Biochemist: The target is an OB-fold nucleic acid binding domain-containing protein from Flavobacteriaceae.

Target sequence: MPEKINDKTIFSLLEVTNIIKKTLEERYKSAFWIKAEMNKLNHCSQSGHCFPELVEKRDGKIIAQIKSTIWRDDYQNINRNFLQILKGPLKHGIKILFLAKIAFDPAFGLSLQIVDIDPQFTLEDLENEKRETIKQLQLEGIY

Starting minibinder: MSEEEEREMAEELLEKGFTEKMVEEFLRKLREYVKDPNISQVLVNPEARESKGRIEGIVFVKLLDKDGNILKEAIIDVEEPLNQ

Computed backbone of the complex, before any changes:
Amino acid sequence: MPEKINDKTIFSLLEVTNIIKKTLEERYKSAFWIKAEMNKLNHCSQSGHCFPELVEKRDGKIIAQIKSTIWRDDYQNINRNFLQILKGPLKHGIKILFLAKIAFDPAFGLSLQIVDIDPQFTLEDLENEKRETIKQLQLEGIY
Amino acid sequence: MSEEEEREMAEELLEKGFTEKMVEEFLRKLREYVKDPNISQVLVNPEARESKGRIEGIVFVKLLDKDGNILKEAIIDVEEPLNQ
Repeated sequence: MPEKINDKTIFSLLEVTNIIKKTLEERYKSAFWIKAEMNKLNHCSQSGHCFPELVEKRDGKIIAQIKSTIWRDDYQNINRNFLQILKGPLKHGIKILFLAKIAFDPAFGLSLQIVDIDPQFTLEDLENEKRETIKQLQLEGIY
Repeated sequence: MSEEEEREMAEELLEKGFTEKMVEEFLRKLREYVKDPNISQVLVNPEARESKGRIEGIVFVKLLDKDGNILKEAIIDVEEPLNQ
């Protein structure tokens, strides 16, 4: 409960950060689909969990960034699907379409909990990049 | 790290769904980090979940000096099979 002293209502920092946490948990209970570039995977070989760094770039500059967690069993399922569709494991430096929940802690801040990644989006994005590269080389007369 | 600080940390982990064995293992691993005499405070963010007959725990850790500067960030993982 905030304090009232004279004309002021006074909140502790923990009270404010807990309000933020509860608001996010109540409003965004469900996971939702997000697209971003996975700048780093940060796979822990001992535990099997991943702690990816996610970014969005515009004109080569980072315009959004957030930390995330993939629990071991989710990573195993995601990696199996990547092997099936992309013929390779989840790796850094790719664009991903992922299903995540928002997490917030008063002392550690905002993060995402990734529960799934759609490998088909990554495949289509990589194929698109190939087509755009060939098109650009043709325009420059290199092809 | 004082006994009171460890007890408070243990209570936080238990509330988040860690088992007593997982808390004991976490504290054992944490003590290796806090041997550095420059560390005066430890912040933790524990999470746990049940998956495939196991309870898995992840604890994000910040190790601070007396002035509140982050000296190190770490992630400590623990787990326990269910029904043992």

Structural biologist: Every structure and effect on binding here is computed, so each is a presumably reasonable guess rather than a measurement.

Biochemist: The first trial makes the swaps R49M/F60Y in the binder. Is predicted binding up, down or flat?

Structural biologist: Down, so the starting design remains the incumbent. On the binder's first strand, M49 still lies against the target's W71 but cannot form arginine's salt bridge to D74. On the second, Y60 keeps phenylalanine's contacts with the target's F51 and F108 and adds a hydrogen bond to T69. The lost charge pair may be the cost, but the two swaps can't be separated.

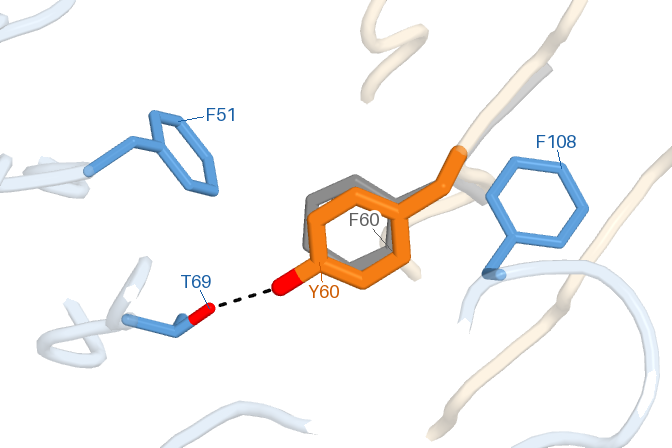
F60Y beside the target's F51, T69 and F108, with the old side chain gray, the new one orange and target residues blue. Only one of the repeated predictions is pictured each time, with dashes for its possible hydrogen bonds; the text goes by what most predictions agree on, which may be fewer bonds.

Biochemist: Would the D77Q variant be expected to bind less well than the incumbent?

Structural biologist: No, better, and it takes over. On the binder's third strand, D77 hydrogen-bonds to the target's S47 and touches H49. Glutamine preserves both contacts and also reaches C44 and F51, while the binder's E56 settles against H49. A longer, uncharged side chain probably suits this partly aromatic patch better than a short carboxylate.

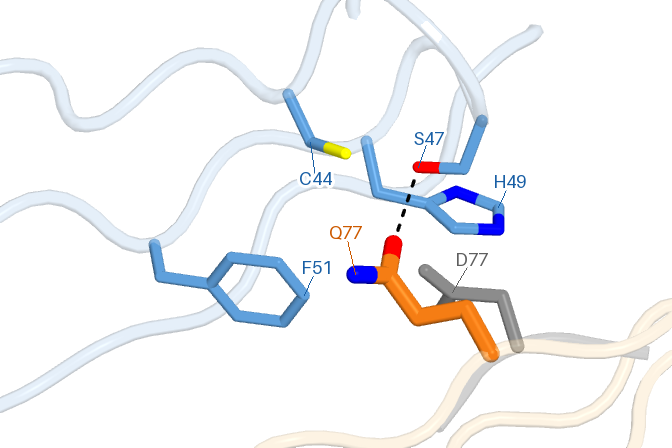
D77Q with the target's C44, S47, H49 and F51.

Biochemist: Does L43H/R49Y reduce the binder's predicted affinity?

Structural biologist: Yes, sharply, and the model can no longer place the binder reliably. In the incumbent, first-strand L43 rests on the target's F108, and R49 covers W71 while pairing with D74. Histidine makes a greasy contact more polar and tyrosine removes the positive charge, so either could be responsible.

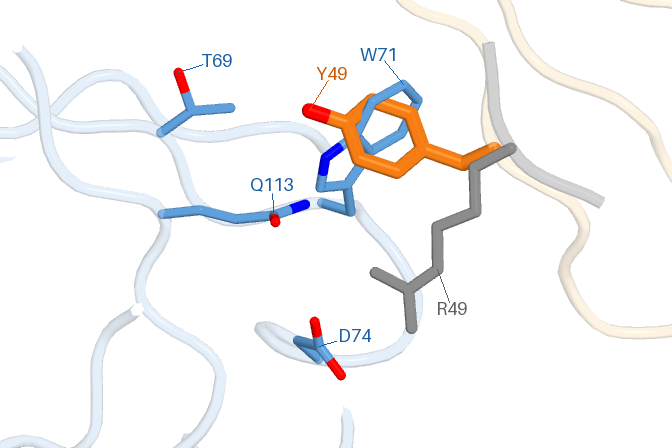
R49Y laid onto the earlier design's pose, with the target's T69, W71, D74 and Q113.

Biochemist: Would the modelled binder bind better or worse after I58A?

Structural biologist: Much worse, with no dependable docking position. I58, on the binder's second strand, nestles among the target's H49, F51 and W71. Alanine's lone methyl group presumably leaves a hollow between those rings.

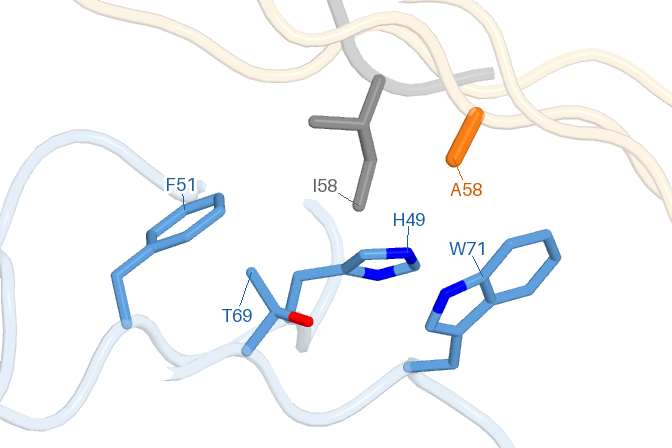
I58A with the target's H49, F51, T69 and W71.

Biochemist: Does I58Y undermine what the incumbent does well in the predictions?

Structural biologist: Yes, severely, and again the binder's placement is uncertain. Tyrosine has ample surface to offer the same target rings, but it is long, flat and polar at the tip. Since shrinking and enlarging both hurt, I infer that this spot needs something near isoleucine's size and shape.

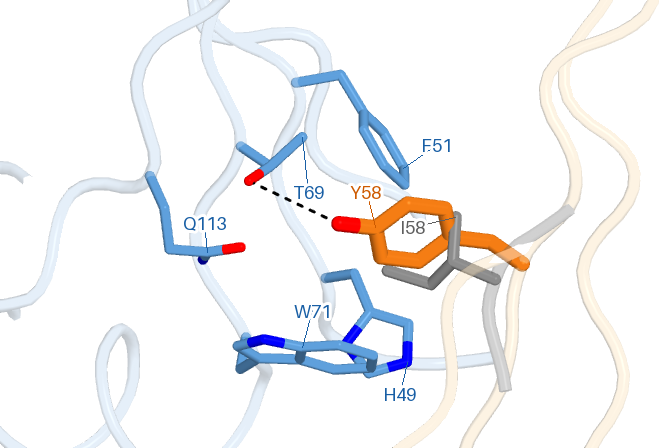
I58Y with the target's H49, F51, T69, W71 and Q113.

Biochemist: With Q77H, is computed binding up, down or flat?

Structural biologist: Down, so glutamine stays. Histidine still touches the target's S47 and H49, but its hydrogen bond moves from S47 to H49, and it loses C44 and F51. Like the original aspartate, it seems to lack glutamine's flexible reach.

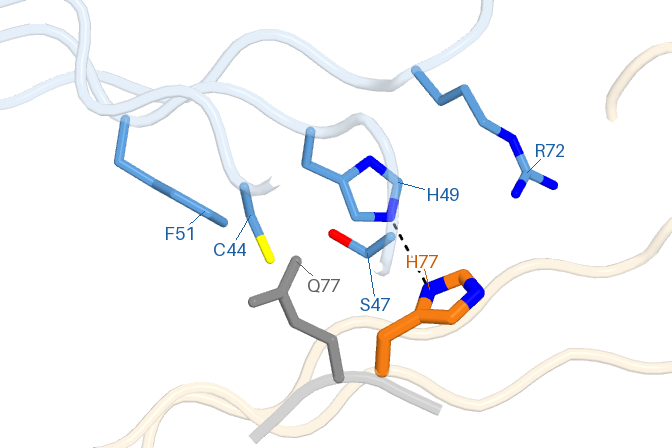
Q77H with the target's C44, S47, H49, F51 and R72.

Biochemist: Would the V44T variant be predicted to bind less well?

Structural biologist: No, about as well, and the incumbent stands. This first-strand position only grazes the target's F108, whether as valine or threonine. The two are similar in shape, and exchanging a methyl for a hydroxyl apparently matters little here.

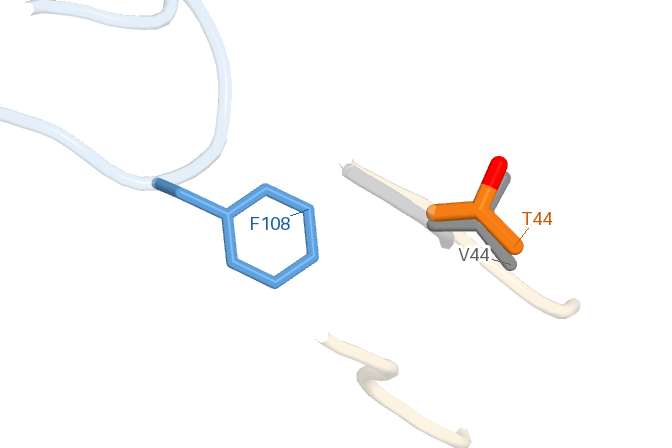
V44T beside the target's F108.

Biochemist: Does E47M/E56K lower the expected affinity?

Structural biologist: Yes, greatly, and no trustworthy complex emerges. In the incumbent, first-strand E47 leans on the target's W71, while second-strand E56 touches H49 and W71 and forms a salt bridge with R72. Lysine would face that arginine with another positive charge, which is my main suspicion, though methionine may contribute.

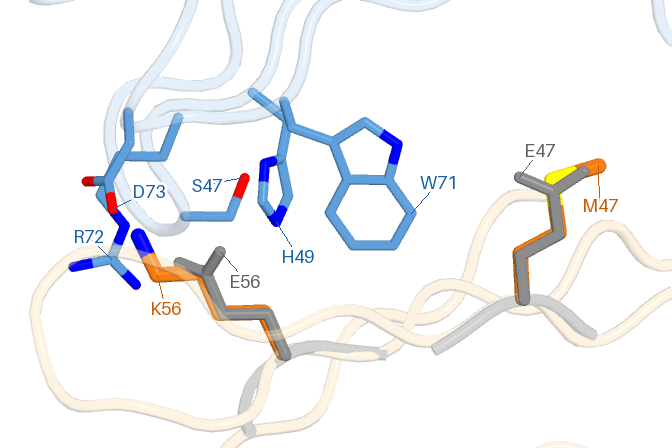
E47M/E56K laid onto the earlier design's pose, with the target's S47, H49, W71, R72 and D73.

Biochemist: Should the binder bind better or worse after S51H?

Structural biologist: Far worse, by the prediction. Serine, on the binder's first strand, hydrogen-bonds to the target's D73. Histidine keeps such a bond and also presses against D73, while the neighbouring binder residue K52 loses its contact there. The ring may crowd that spot, but these modest changes don't account for so large a drop.

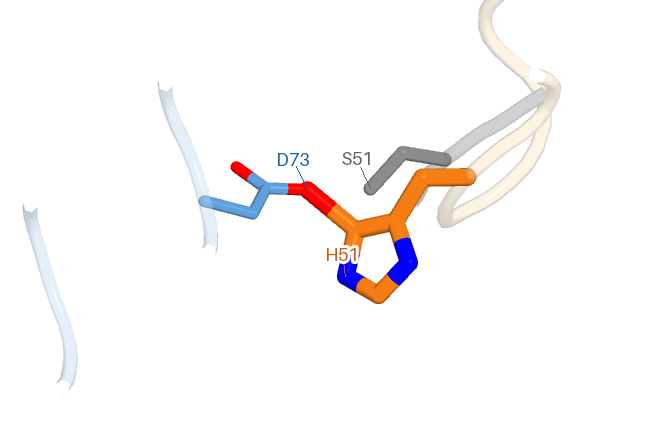
S51H beside the target's D73.

Biochemist: Does A48F/F60Y undercut the incumbent's modelled binding?

Structural biologist: Yes, heavily, leaving the binding mode unresolved. First-strand A48 only brushes the target's W71, while F60 sits against F51 and F108. Y60 was compatible with a docked complex in the first trial, so I suspect the bulky F48. However, both designs containing Y60 lose ground, so it isn't cleared.

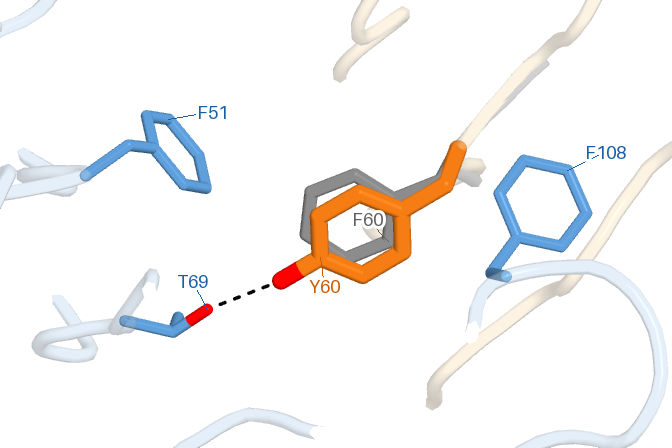
F60Y with the target's F51, T69 and F108.

Biochemist: After V44W, is predicted binding up, down or flat?

Structural biologist: Down, and the swap is dropped. For all its size, tryptophan makes only the same glancing contact with the target's F108 as valine. The extra bulk gains nothing at the interface, and the contacts don't reveal why it hurts.

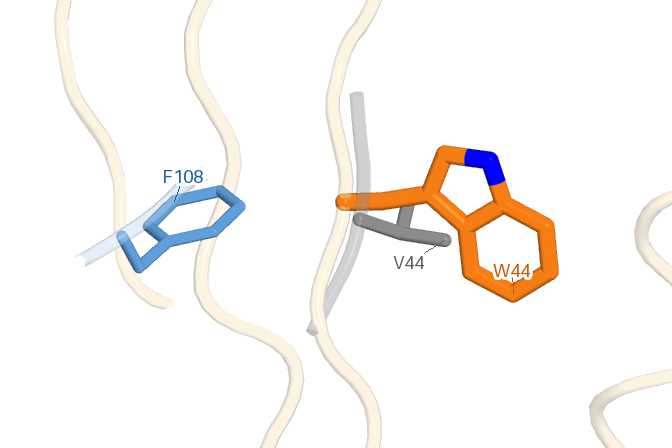
V44W beside the target's F108.

Biochemist: Would the N45Y variant be expected to bind less well than the incumbent?

Structural biologist: Yes, far less well, with no convincing placement on the target. N45, on the binder's first strand, fits against the target's D105 and F108. A compact polar amide suits a site shared by an acid and an aromatic ring, and tyrosine is probably too large for it.

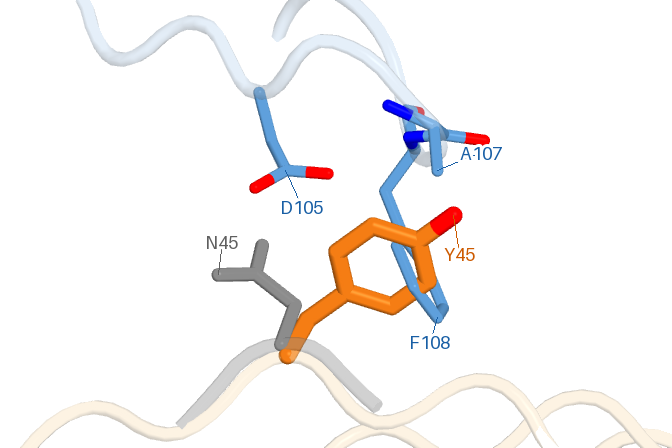
N45Y laid onto the earlier design's pose, with the target's D105, A107 and F108.

Biochemist: Does K62M reduce the computed affinity?

Structural biologist: Yes, by a lot. From the binder's second strand, K62 lies along the target's F108 and hydrogen-bonds to the backbone of A107. Methionine retains the F108 contact but has no donor for that bond. This suggests that lysine's charged tip matters and a greasy stem alone is insufficient.

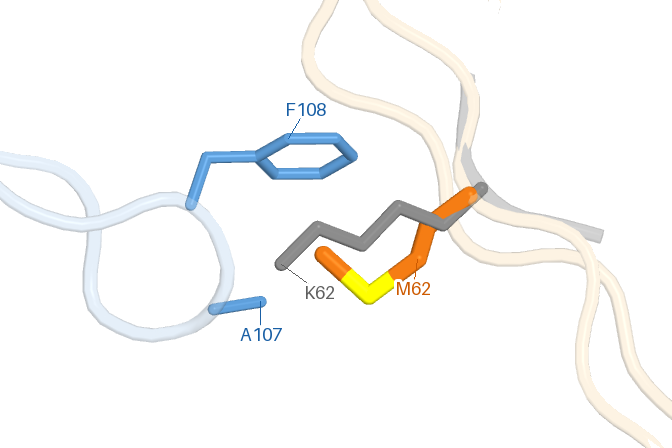
K62M with the target's A107 and F108.

Biochemist: Is the binder predicted to bind better or worse after I39V/V44E?

Structural biologist: Better, and both swaps join D77Q in the incumbent. Binder position 39 is in a loop and has no consistent contact with the target before or after, and E44 skims the target's F108 just as valine does. The contacts don't explain the gain, and neither swap can be credited alone.

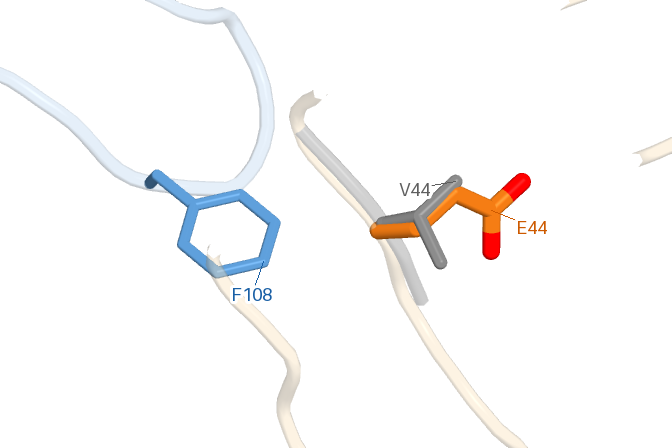
V44E beside the target's F108.

Biochemist: Does E56D undermine the incumbent's predicted binding?

Structural biologist: No, it builds on it, and D56 is carried forward. Aspartate maintains glutamate's salt bridge to the target's R72 and its contacts with H49 and W71. Elsewhere, the binder's K16 no longer sits near the like-charged K21 of the target. A shorter acid may hold the same partners with less freedom to wander, though that is an inference.

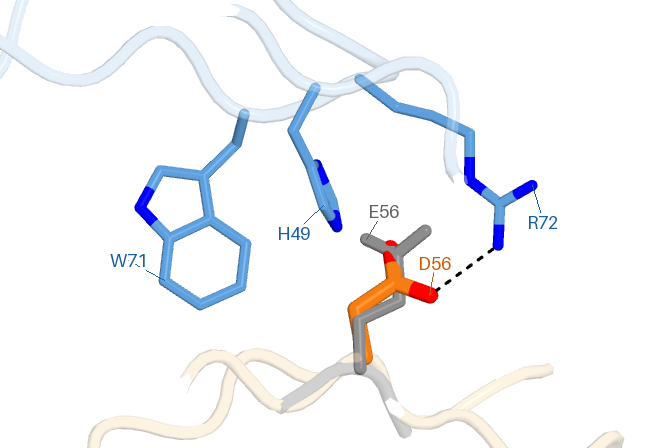
E56D with the target's H49, W71 and R72.

Biochemist: For K62R/E79N, is modelled binding up, down or flat?

Structural biologist: Flat, so neither is adopted. R62 reproduces lysine's bond to the target's A107 backbone and its contact with F108, consistent with a need for a long donor there. On the third strand, N79 gives up glutamate's salt bridge to the target's R72. Meanwhile, the target's D73 pairs with the binder's R49 instead of R54, and the binder's S51 moves against D73 and gains a backbone hydrogen bond with R72, which may compensate.

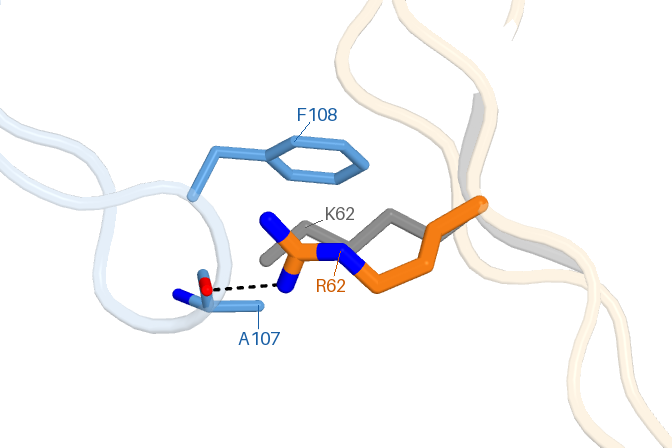
K62R with the target's A107 and F108.

Biochemist: Would the E79Y variant be predicted to bind less well?

Structural biologist: No, about as well, and the incumbent holds. Tyrosine trades the salt bridge with the target's R72 for a hydrogen bond to the Q46 backbone and contact with S47. The binder's R49, S51 and R54 rearrange as in the previous trial. The new contacts bring no net advantage.

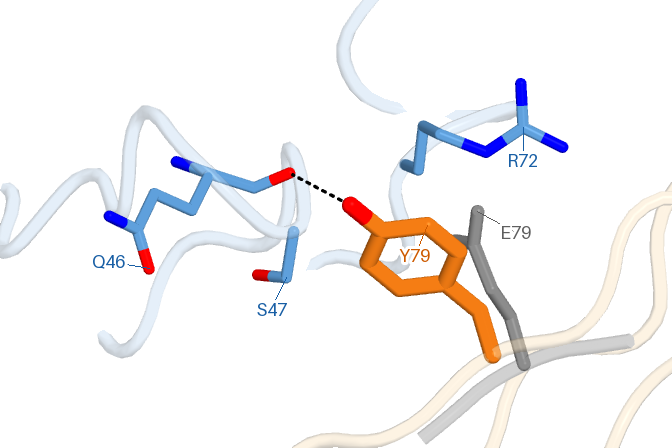
E79Y with the target's Q46, S47 and R72.

Biochemist: Does E79A reduce the expected affinity?

Structural biologist: No, it seems steady, and E79 stays. Alanine loses the bridge to the target's R72 and makes no lasting contact of its own. The target's D73 again switches to the binder's R49 and touches S51, while the binder's R54 finds the backbone of the target's S47. The E79 bridge looks dispensable, perhaps because the binder's D56 already pairs with R72.

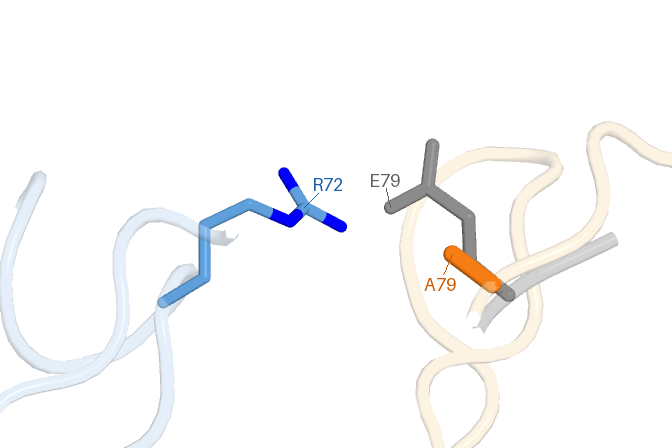
E79A beside the target's R72.

Biochemist: Would the modelled binder bind better or worse after E47Q?

Structural biologist: Neither, it should be similar, so the swap isn't kept. Glutamine still rests on the target's W71 but lacks the hydrogen bond to Q113 that E47 makes in the incumbent. The target's D73 once more exchanges the binder's R54 for R49 and touches S51, and the binder's E79 lets go of R72. Covering W71 may matter more here than carrying a charge.

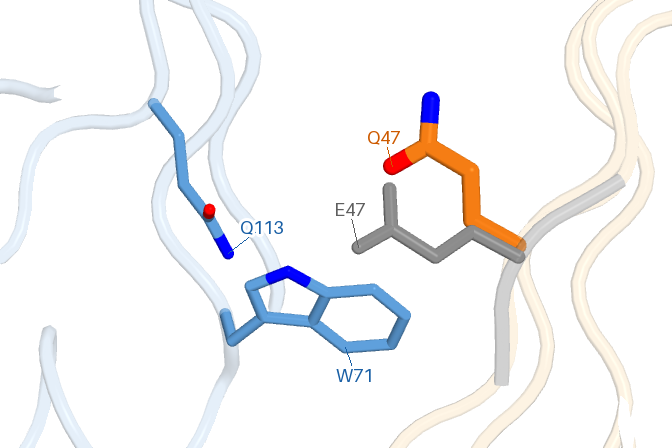
E47Q with the target's W71 and Q113.

Biochemist: Which design comes out best overall?

Structural biologist: The one carrying I39V/V44E/E56D/D77Q. It is predicted to bind far better than the starting design, with a confidently modelled interface.

Final sequence: MSEEEEREMAEELLEKGFTEKMVEEFLRKLREYVKDPNVSQVLENPEARESKGRIDGIVFVKLLDKDGNILKEAIIQVEEPLNQ

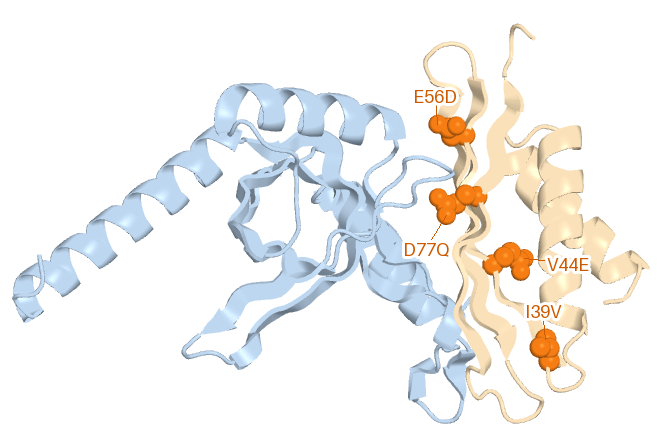
The final complex, with the target pale blue, the binder pale orange and side chains that differ from the start as orange spheres.

Biochemist: What does this target want from a binder?

Structural biologist: The predictions favor a sheet whose side chains fit closely against the target's H49, F51, W71 and F108. At the centre, binder position 58 needs a medium-sized hydrophobic residue like isoleucine. Around it, the best design keeps L43, F60 and I75, although none is tested alone.

Around that core, they favor a compact asparagine at binder position 45, a small serine at 51, and a long donor such as lysine or arginine at 62 for the target's A107 backbone. Aspartate does best at 56, facing the target's R72, and glutamine at 77, reaching S47, H49 and F51. R49 is worth retaining opposite the target's W71 and D74, and so is the V39 and E44 pair, though that evidence comes from combined swaps. Position 79 is permissive, and 47 accepts glutamate or glutamine.

The predictions argue against shrinking or enlarging 58, putting rings at 44, 45, 51 or 77, and removing the donor at 62. Less certainly, they also disfavor bulk at 48 and a positive charge at 56. An added hydrogen bond or a larger side chain is no guarantee of better predicted binding.